A binder for this site on the TfoX C-terminal domain-containing protein from Hyphomicrobiales has to satisfy three kinds of chemistry at once. A hydrophobic patch needs covering, exposed backbone at the start of a helix needs hydrogen-bond partners, and lysines and arginines surround both with positive charge.

Target sequence: MKRLEWCILSKSISQLRNLGPKTEYMLSEVDVCSEDDLRELGSVQAYQRLKFRFGRGVSILALYAMEACLRDCDWRDLSAEDKKELKARVAQAD

Starting minibinder, 90 residues: NNELMFDLIEKEKDFLKTKNLMLDFLEKAGSAKDIAEFAEFLIKKIDKFPNLGDVGLDEAKYLIKLSKKASFEKVKAKMREFIEDLGFEQ

Backbone model:
């Protein structure tokens, strides 16, 4: 039980659903180093940090991937309405 | 074949022009196989397209698989959506 809990709590960004080593690197550059950090910050605020830091090196796909990760679903399962709402939240958070 | 257009796309440094070249290729594509070749090109040149990221790499691989199962129209529509989502400057 504790070994399983410890493994779950210690997951790196690159081991999370929809995410990988490029996303892990970029998030580390903006002080998001763990699953817990990403959950606390949320996808919209994390994406805003990435856009500020990396500019055109980051696409909206990163926002979808992080949100789907937090919802524990495949990012392709986000509906058109989900994507529209996420983009609206990004615009409001600037 | 498609090599000349892919070379133009690879060498283009302006984001908006890159997007326009990709969309132009897509609109002139004659089959789902052309679209799969484009997805393979993106995978090979991932370092030239930092906006792909982990998700973009995964989507390119998915589109290669889709090209073998789905209608040309479906594959083309999915590739167009992908190019738009990459956020080459609008």
């Amino acid at each position: 039980m504790k070994r399983l809990e410890w493994c779950i709590l210690s997951k790196s960004i690159s081991q999370l659903r929809n995410l990988g080593p490029k996303t892990e690197y970029m998030l580390s550059e903006v002080d998001v180093c763990s699953e817990d950090d990403l959950r606390e910050l949320g996808s919209v605020q994390a994406y805003q940090r990435l856009k500020f830091r990396f500019g055109r090196g980051v696409s909206i796909l990163a926002l979808y991937a992080m949100e789907a990760c937090l919802r524990d679903c495949d990012w392709r399962d986000l509906s058109a309405e989900d994507k529209k709402e996420l983009k609206a939240r990004v615009a409001q958070a600037d | 074949n498609n090599e000349l257009m892919f070379d133009l796309i690879e060498k283009e440094k302006d984001f908006l022009k890159t997007k326009n070249l990709m969309l132009d290729f897509l609109e002139k594509a004659g089959s789902a196989k052309d679209i799969a070749e484009f997805a393979e090109f993106l995978i090979k040149k991932i370092d030239k397209f930092p906006n792909l990221g982990d998700v973009g790499l995964d989507e390119a691989k998915y589109l290669i698989k889709l090209s073998k199962k789905a209608s040309f129209e479906k594959v083309k529509a999915k590739m167009r959506e992908f190019i738009e989502d990459l956020g080459f400057e609008q």

All structures and effects on binding described here are computed predictions, not laboratory measurements.

At the start, binder helix 4 places V55 on the patch formed by target L61, A65 and W75, while binder D54 meets the backbone of target G20, K22 and T23. Binder helix 5 covers target I60 and L61. Each candidate is made from, and compared with, the current lead, initially this design.

## Candidate 1: P50Y

Binder P50 sits in a loop, resting against target G57. With tyrosine there, predicted binding is much weaker. Y50 only grazes target G57, the binder shifts, and its backbone hydrogen bonds from N51 to target S59 and from D58 to target R76 disappear, although other polar contacts form. The large ring probably does not fit this close approach.

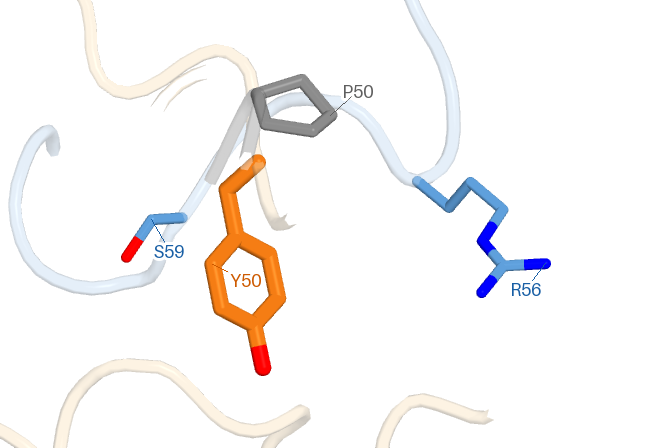
P50Y near target R56 and S59, with the old binder laid onto the new pose, the old side chain gray, the new one orange and target residues blue. These views use one predicted model apiece and draw its polar contacts as dashes; some don't hold up in repeat predictions, and the text doesn't count them.

## Candidate 2: N51D

The next binder residue, N51, hydrogen-bonds through its backbone to target S59. Aspartate makes predicted binding much weaker. The bond survives, so the contacts do not explain the loss; a negative charge may be costly to shield from water here.

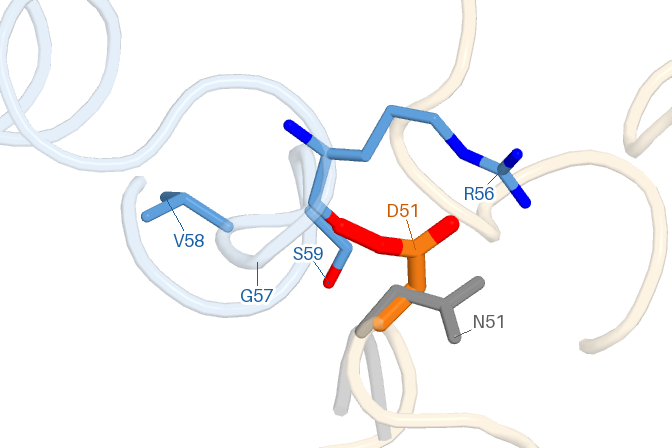
N51D beside target R56, G57, V58 and S59.

## Candidate 3: F15W+D85V

Binder F15, in helix 2, lies against target R56, and binder D85, in helix 5, against target I60 and L61. Predicted binding is far weaker for the pair. Both new residues keep those partners and V85 adds target Y64, but binder D58 loses its backbone bond to target R76. Extra hydrophobic contact is evidently not enough, and either change could be responsible.

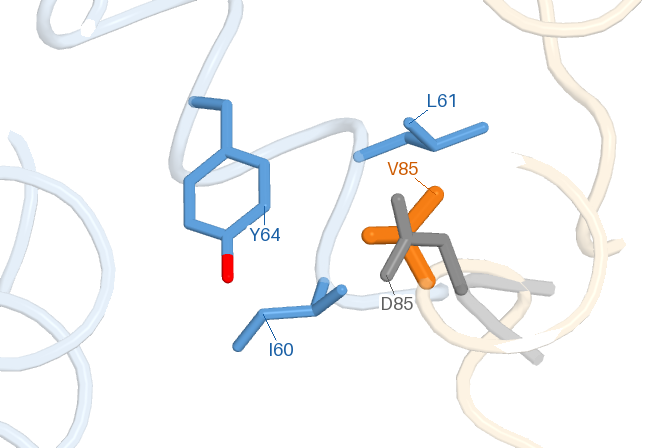
D85V with target I60, L61 and Y64.

## Candidate 4: D54E+Y62E+D85Y

Binder D54 hydrogen-bonds to target G20, K22 and T23, Y62 in helix 4 leans on target R76, and D85 touches target I60 and L61. Together the changes leave predicted binding much weaker. The binder cannot be placed with confidence, so there are no new contacts to interpret.

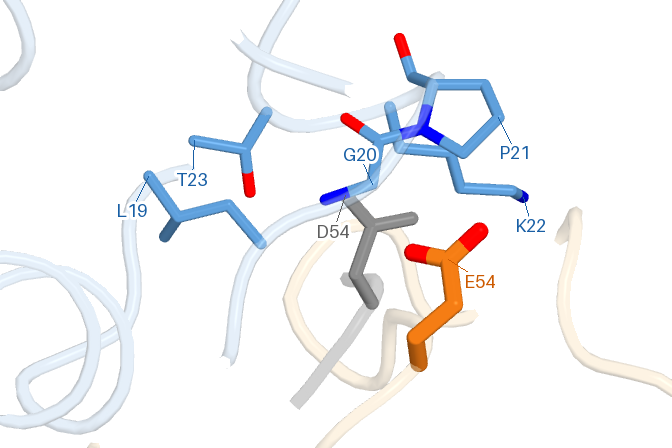
D54E beside target residues L19 to T23.

## Candidate 5: N51Q+E59Q+D85T

Binder N51 bonds to target S59, and D85 contacts target I60 and L61. Binder E59, in helix 4, lies on target W75 and forms a salt bridge with target R76. The result is much weaker predicted binding. Q51 adds packing on target S59, Q59 trades the salt bridge for a hydrogen bond, and T85 keeps the same neighbours. These modest differences do not reveal the cause.

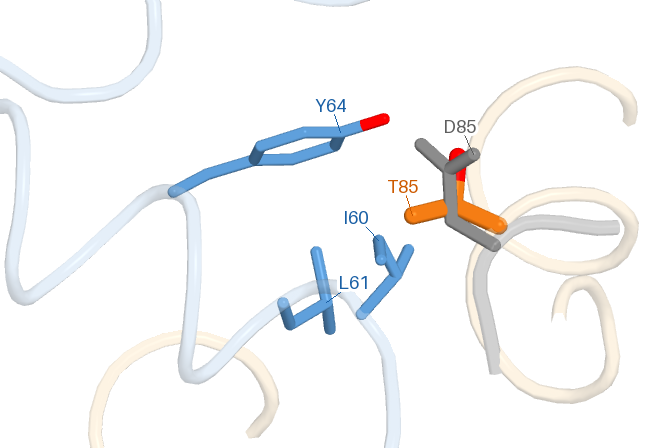
D85T with target I60, L61 and Y64.

## Candidate 6: F15Q+D54I+G56V

Binder F15 touches target R56, D54 bonds to the target backbone, and G56 in helix 4 just brushes target L61. Predicted binding is far weaker, and no reliable arrangement emerges. An isoleucine side chain cannot accept aspartate's hydrogen bonds, and valine may crowd the space beside the patch, but neither effect is isolated.

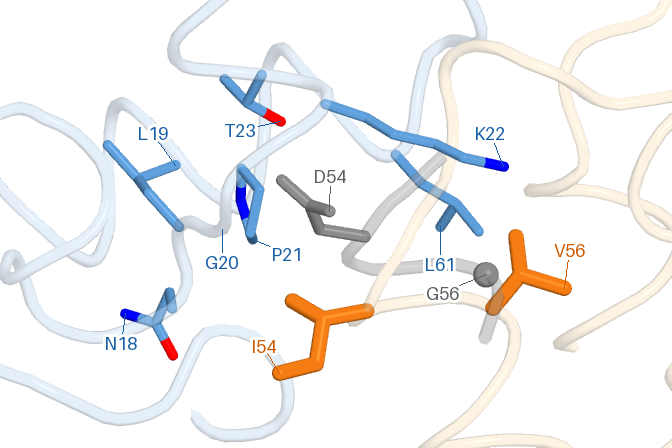
D54I and G56V with target residues N18 to T23 and L61.

## Candidate 7: Y62F+D85S+E89D

Binder Y62 contacts target R76, D85 meets target I60 and L61, and E89, in the binder's tail, hardly reaches target R56. With all three replaced, predicted binding is much weaker. The complex is too uncertain to supply an explanation. Every candidate so far that replaces binder D85 has fared poorly, though always alongside other changes.

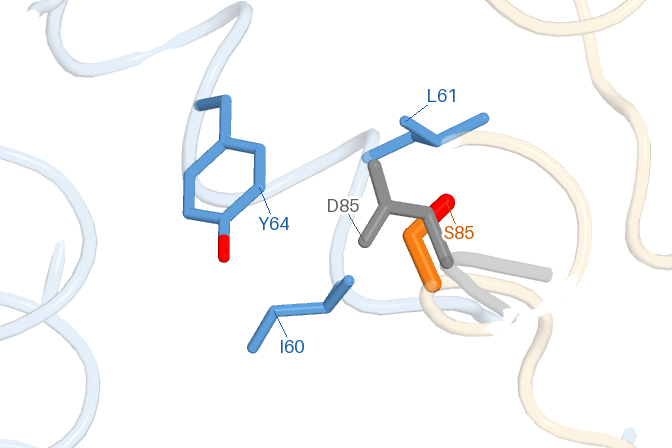
D85S with target I60, L61 and Y64.

## Candidate 8: D54E+Y62R+F82L

Binder D54 bonds to target G20, K22 and T23, Y62 rests on target R76, and F82 in helix 5 covers target L61. Predicted binding is about the same, and the current lead stays.

E54 keeps the bonds to target K22 and T23 but not G20. R62 lies against target R76 despite their like charges, and L82 makes only faint contact with target L61. Binder V55 gains target N18, while binder E81 loses its salt bridge to target K83. Glutamate thus seems able to do much of aspartate's job, suggesting that D54E alone does not account for candidate 4.

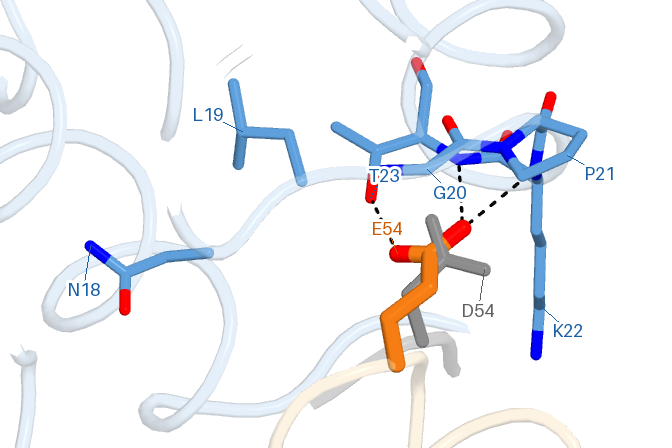
D54E beside target residues N18 to T23.

## Candidate 9: L86R

Binder L86, in helix 5, has only glancing contact with target S59 and L61. Arginine gives far weaker predicted binding, with no dependable placement of the binder. A long, charged side chain may be hard to accommodate beside the hydrophobic patch, or may disturb the binder's own packing.

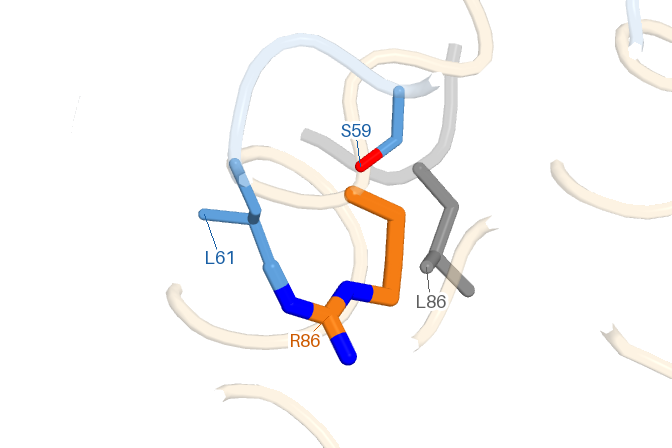
L86R near target S59 and L61.

## Candidate 10: L86A

The same binder leucine, at the edge of target S59 and L61, now becomes alanine. Predicted binding is weaker, though less severely than with arginine. A86 keeps the same light contacts, which leaves the loss unexplained. Both results would fit a role for leucine's nonpolar bulk in supporting the binder's shape.

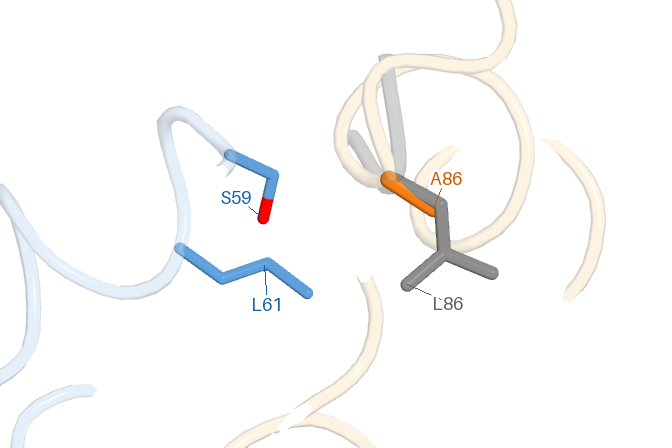
L86A near target S59 and L61.

## Candidate 11: V55A

Binder V55 sits on target L61, A65 and W75. With alanine, predicted binding is stronger, and this becomes the current lead. A55 still touches target L61 and W75, though no longer A65. Binder D58 gains a hydrogen bond to target W75 and loses its backbone bond to target R76. The smaller side chain may let helix 4 settle more comfortably on the patch, and alanine also suits helices better than branched valine.

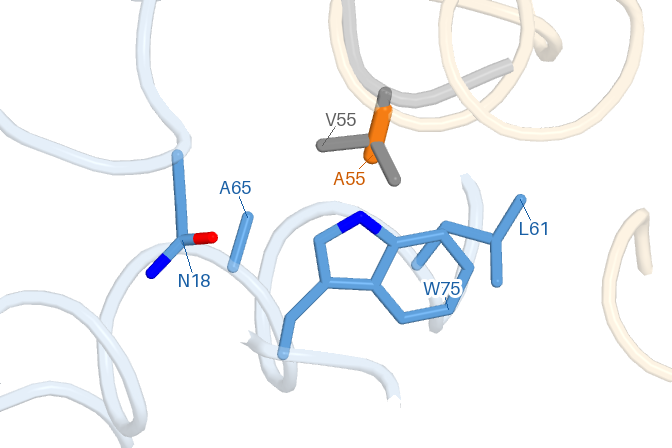
V55A among target N18, L61, A65 and W75.

## Candidate 12: N51Q+E59Q

Binder N51 makes its backbone bond to target S59, while E59 touches target W75 and pairs with the charge of target R76. The two glutamines make predicted binding stronger, and both are carried forward. Q51 keeps its bond and adds packing against target V58 and S59. Q59 stays on target W75 and hydrogen-bonds to target R76.

The gain may come from longer reach in the loop, a neutral group beside the tryptophan, or both. Candidate 5 contains the same pair, which casts suspicion on its D85T, although it also lacks V55A.

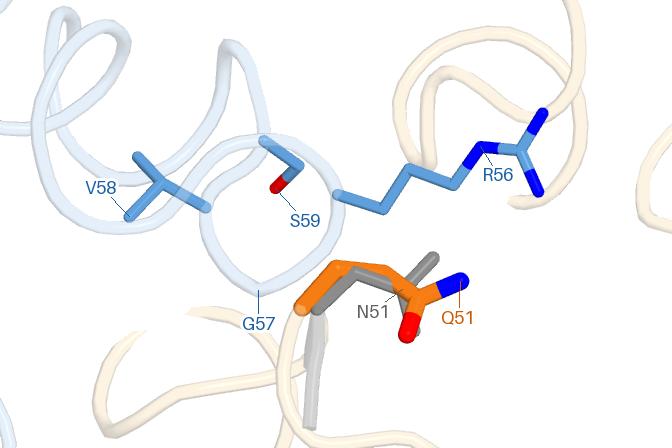
N51Q beside target R56, G57, V58 and S59.

## Candidate 13: I46E+F88D+E89L

Binder I46, in helix 3, touches target K22, while binder tail residues F88 and E89 have no lasting target contact in the current lead. Predicted binding is stronger, and all three changes are kept.

E46 forms a salt bridge with target K22, and D88 forms another with target K87 while touching target I60. L89 skims target K51 and R56. Binder Q90 gains hydrogen bonds to target Y47 and K87, though binder Q51 loses its added packing. Matching the surrounding lysines with acids and securing the tail plausibly helps, but no single change can be credited.

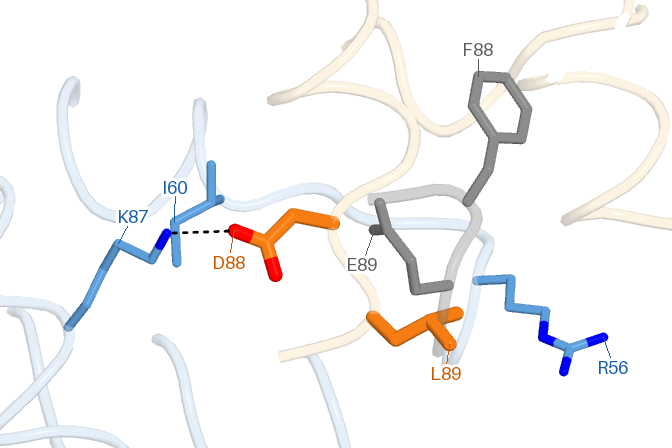
F88D and E89L with target R56, I60 and K87, the old binder laid onto the new pose.

## Candidate 14: K44N+Y62H+D88S

Binder K44, in helix 3, has no regular target partner, Y62 lies on target R76, and D88 contacts target I60 and K87. Predicted binding is essentially unchanged, so the current lead stands. H62 stays on target R76 and S88 on target I60, but target K87 loses the salt bridge and its packing with binder Q90. That bridge therefore appears dispensable, at least in this combination.

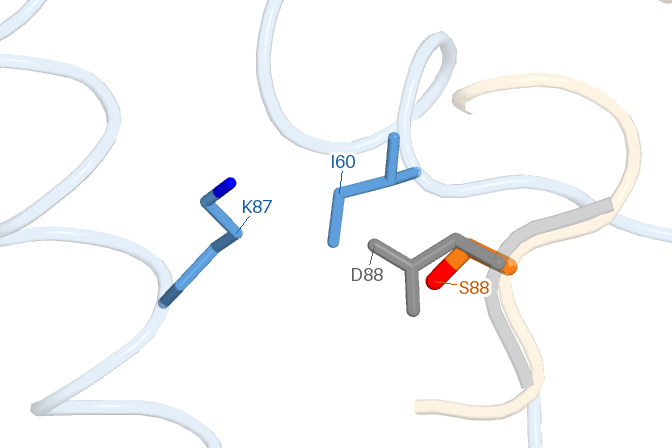
D88S with target I60 and K87.

## Candidate 15: F15I+Q59F

Binder F15 rests on target R56, and Q59 touches target W75 while hydrogen-bonding to target R76. This pair yields weaker predicted binding. Both new residues retain their neighbours, but F59 cannot make the hydrogen bond. Binder D58 also loses its polar links to target R76, and binder Q90 its bond to target Y47. New contacts from helix 5 to target L61 and K83 apparently fail to compensate.

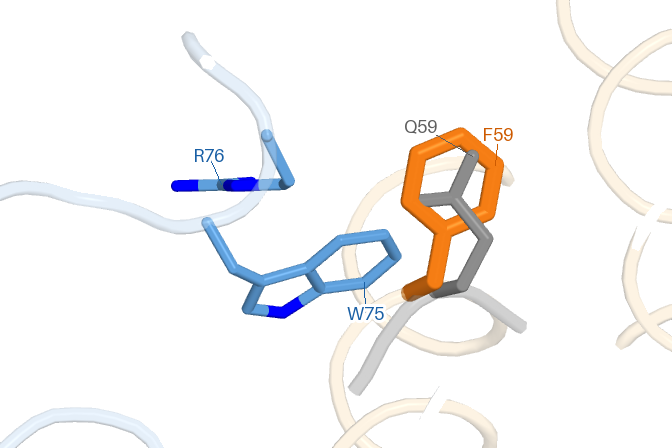
Q59F with target W75 and R76.

## Candidate 16: P50L

Binder P50 still lies against target G57. Predicted binding becomes much weaker with leucine. L50 finds no stable contact, the binder moves, and hydrogen bonds to target S59, W75 and Y47 are lost. Together with P50Y, this suggests that proline's compact, rigid ring holds the loop in a shape that fits the target.

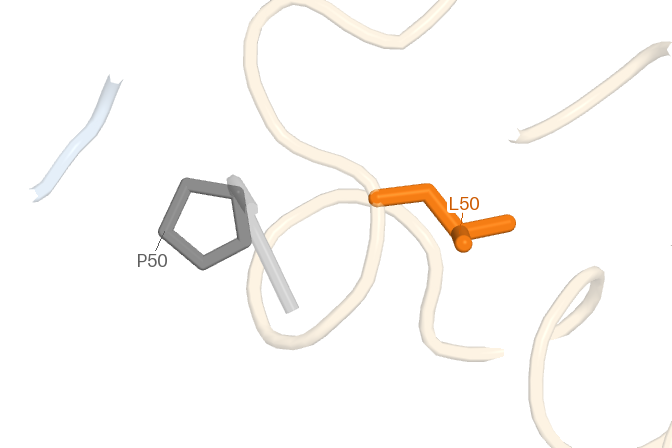
P50L with the old binder laid onto the new pose and no target residue near enough to draw.

## Candidate 17: F82R

Binder F82 lays its ring on target L61. Replacing it with arginine makes predicted binding far weaker. R82 has no consistent target partner, and the contacts of binder F15, Q59 and Q90 with target R76, R56 and Y47 are eroded. Since leucine is tolerated here in candidate 8, the position probably needs hydrophobic character more than a ring.

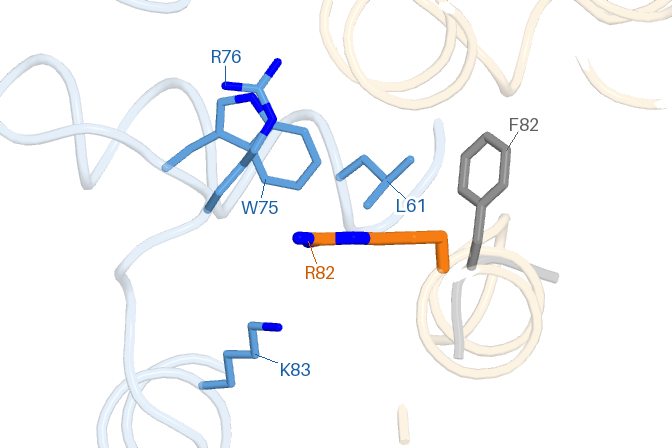
F82R with target L61, W75, R76 and K83.

## Candidate 18: Q59V

Binder Q59 spans target W75 and R76. With valine, predicted binding is much weaker. V59 touches only target W75, binder D58 loses hydrogen bonds to both target residues, and binder D54 loses contact with target L19. As with phenylalanine, a nonpolar side chain seems unable to sustain this polar network.

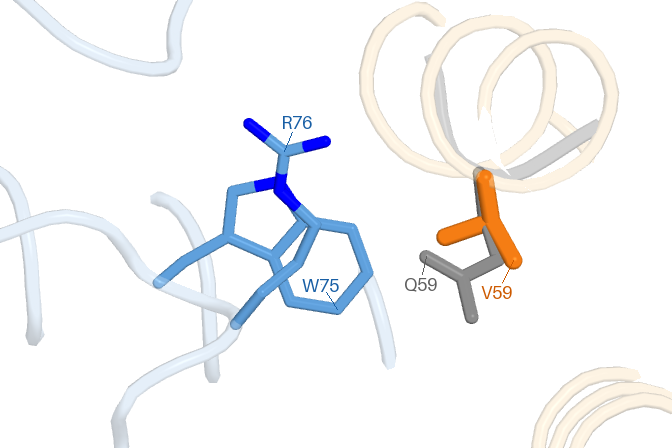
Q59V with target W75 and R76.

## The final design and what the target wants

The best design is candidate 13, which carries I46E+N51Q+V55A+E59Q+F88D+E89L and has much stronger predicted binding than the start.

Final sequence: NNELMFDLIEKEKDFLKTKNLMLDFLEKAGSAKDIAEFAEFLIKKEDKFPQLGDAGLDQAKYLIKLSKKASFEKVKAKMREFIEDLGDLQ

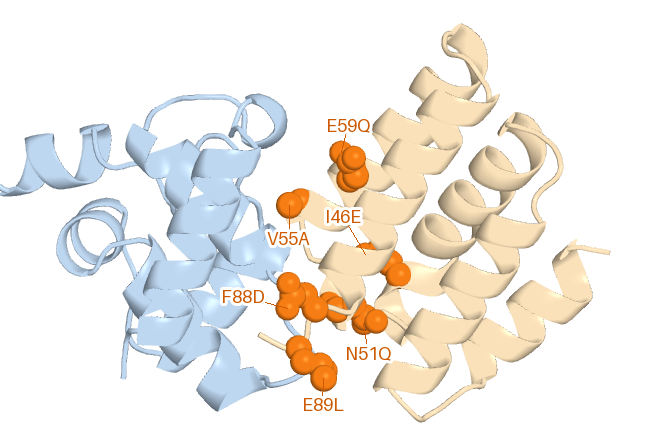
The whole final complex, with the target pale blue, the binder pale orange and side chains that differ from the start as orange spheres.

The predictions favor an interface built around binder helix 4. An acid at position 54 meets the exposed backbone around target K22 and T23, and a small alanine at 55 covers target L61 and W75. Binder D58 and a long polar residue at 59, here glutamine, engage target W75 and R76. Binder position 62 appears more permissive.

Around this centre, the predictions favor proline at binder position 50, a neutral amide at 51, and sizeable hydrophobic residues at 82 and 86. Acids at binder 46 and 88 complement target K22 and K87, though their benefit is seen only within a combined change. Keeping binder F15 and D85 is prudent, but neither is tested alone.

The changes to avoid are bulky replacements at binder position 50, aspartate at 51, nonpolar residues at 59, arginine at 82 or 86, and trimming 86 to alanine.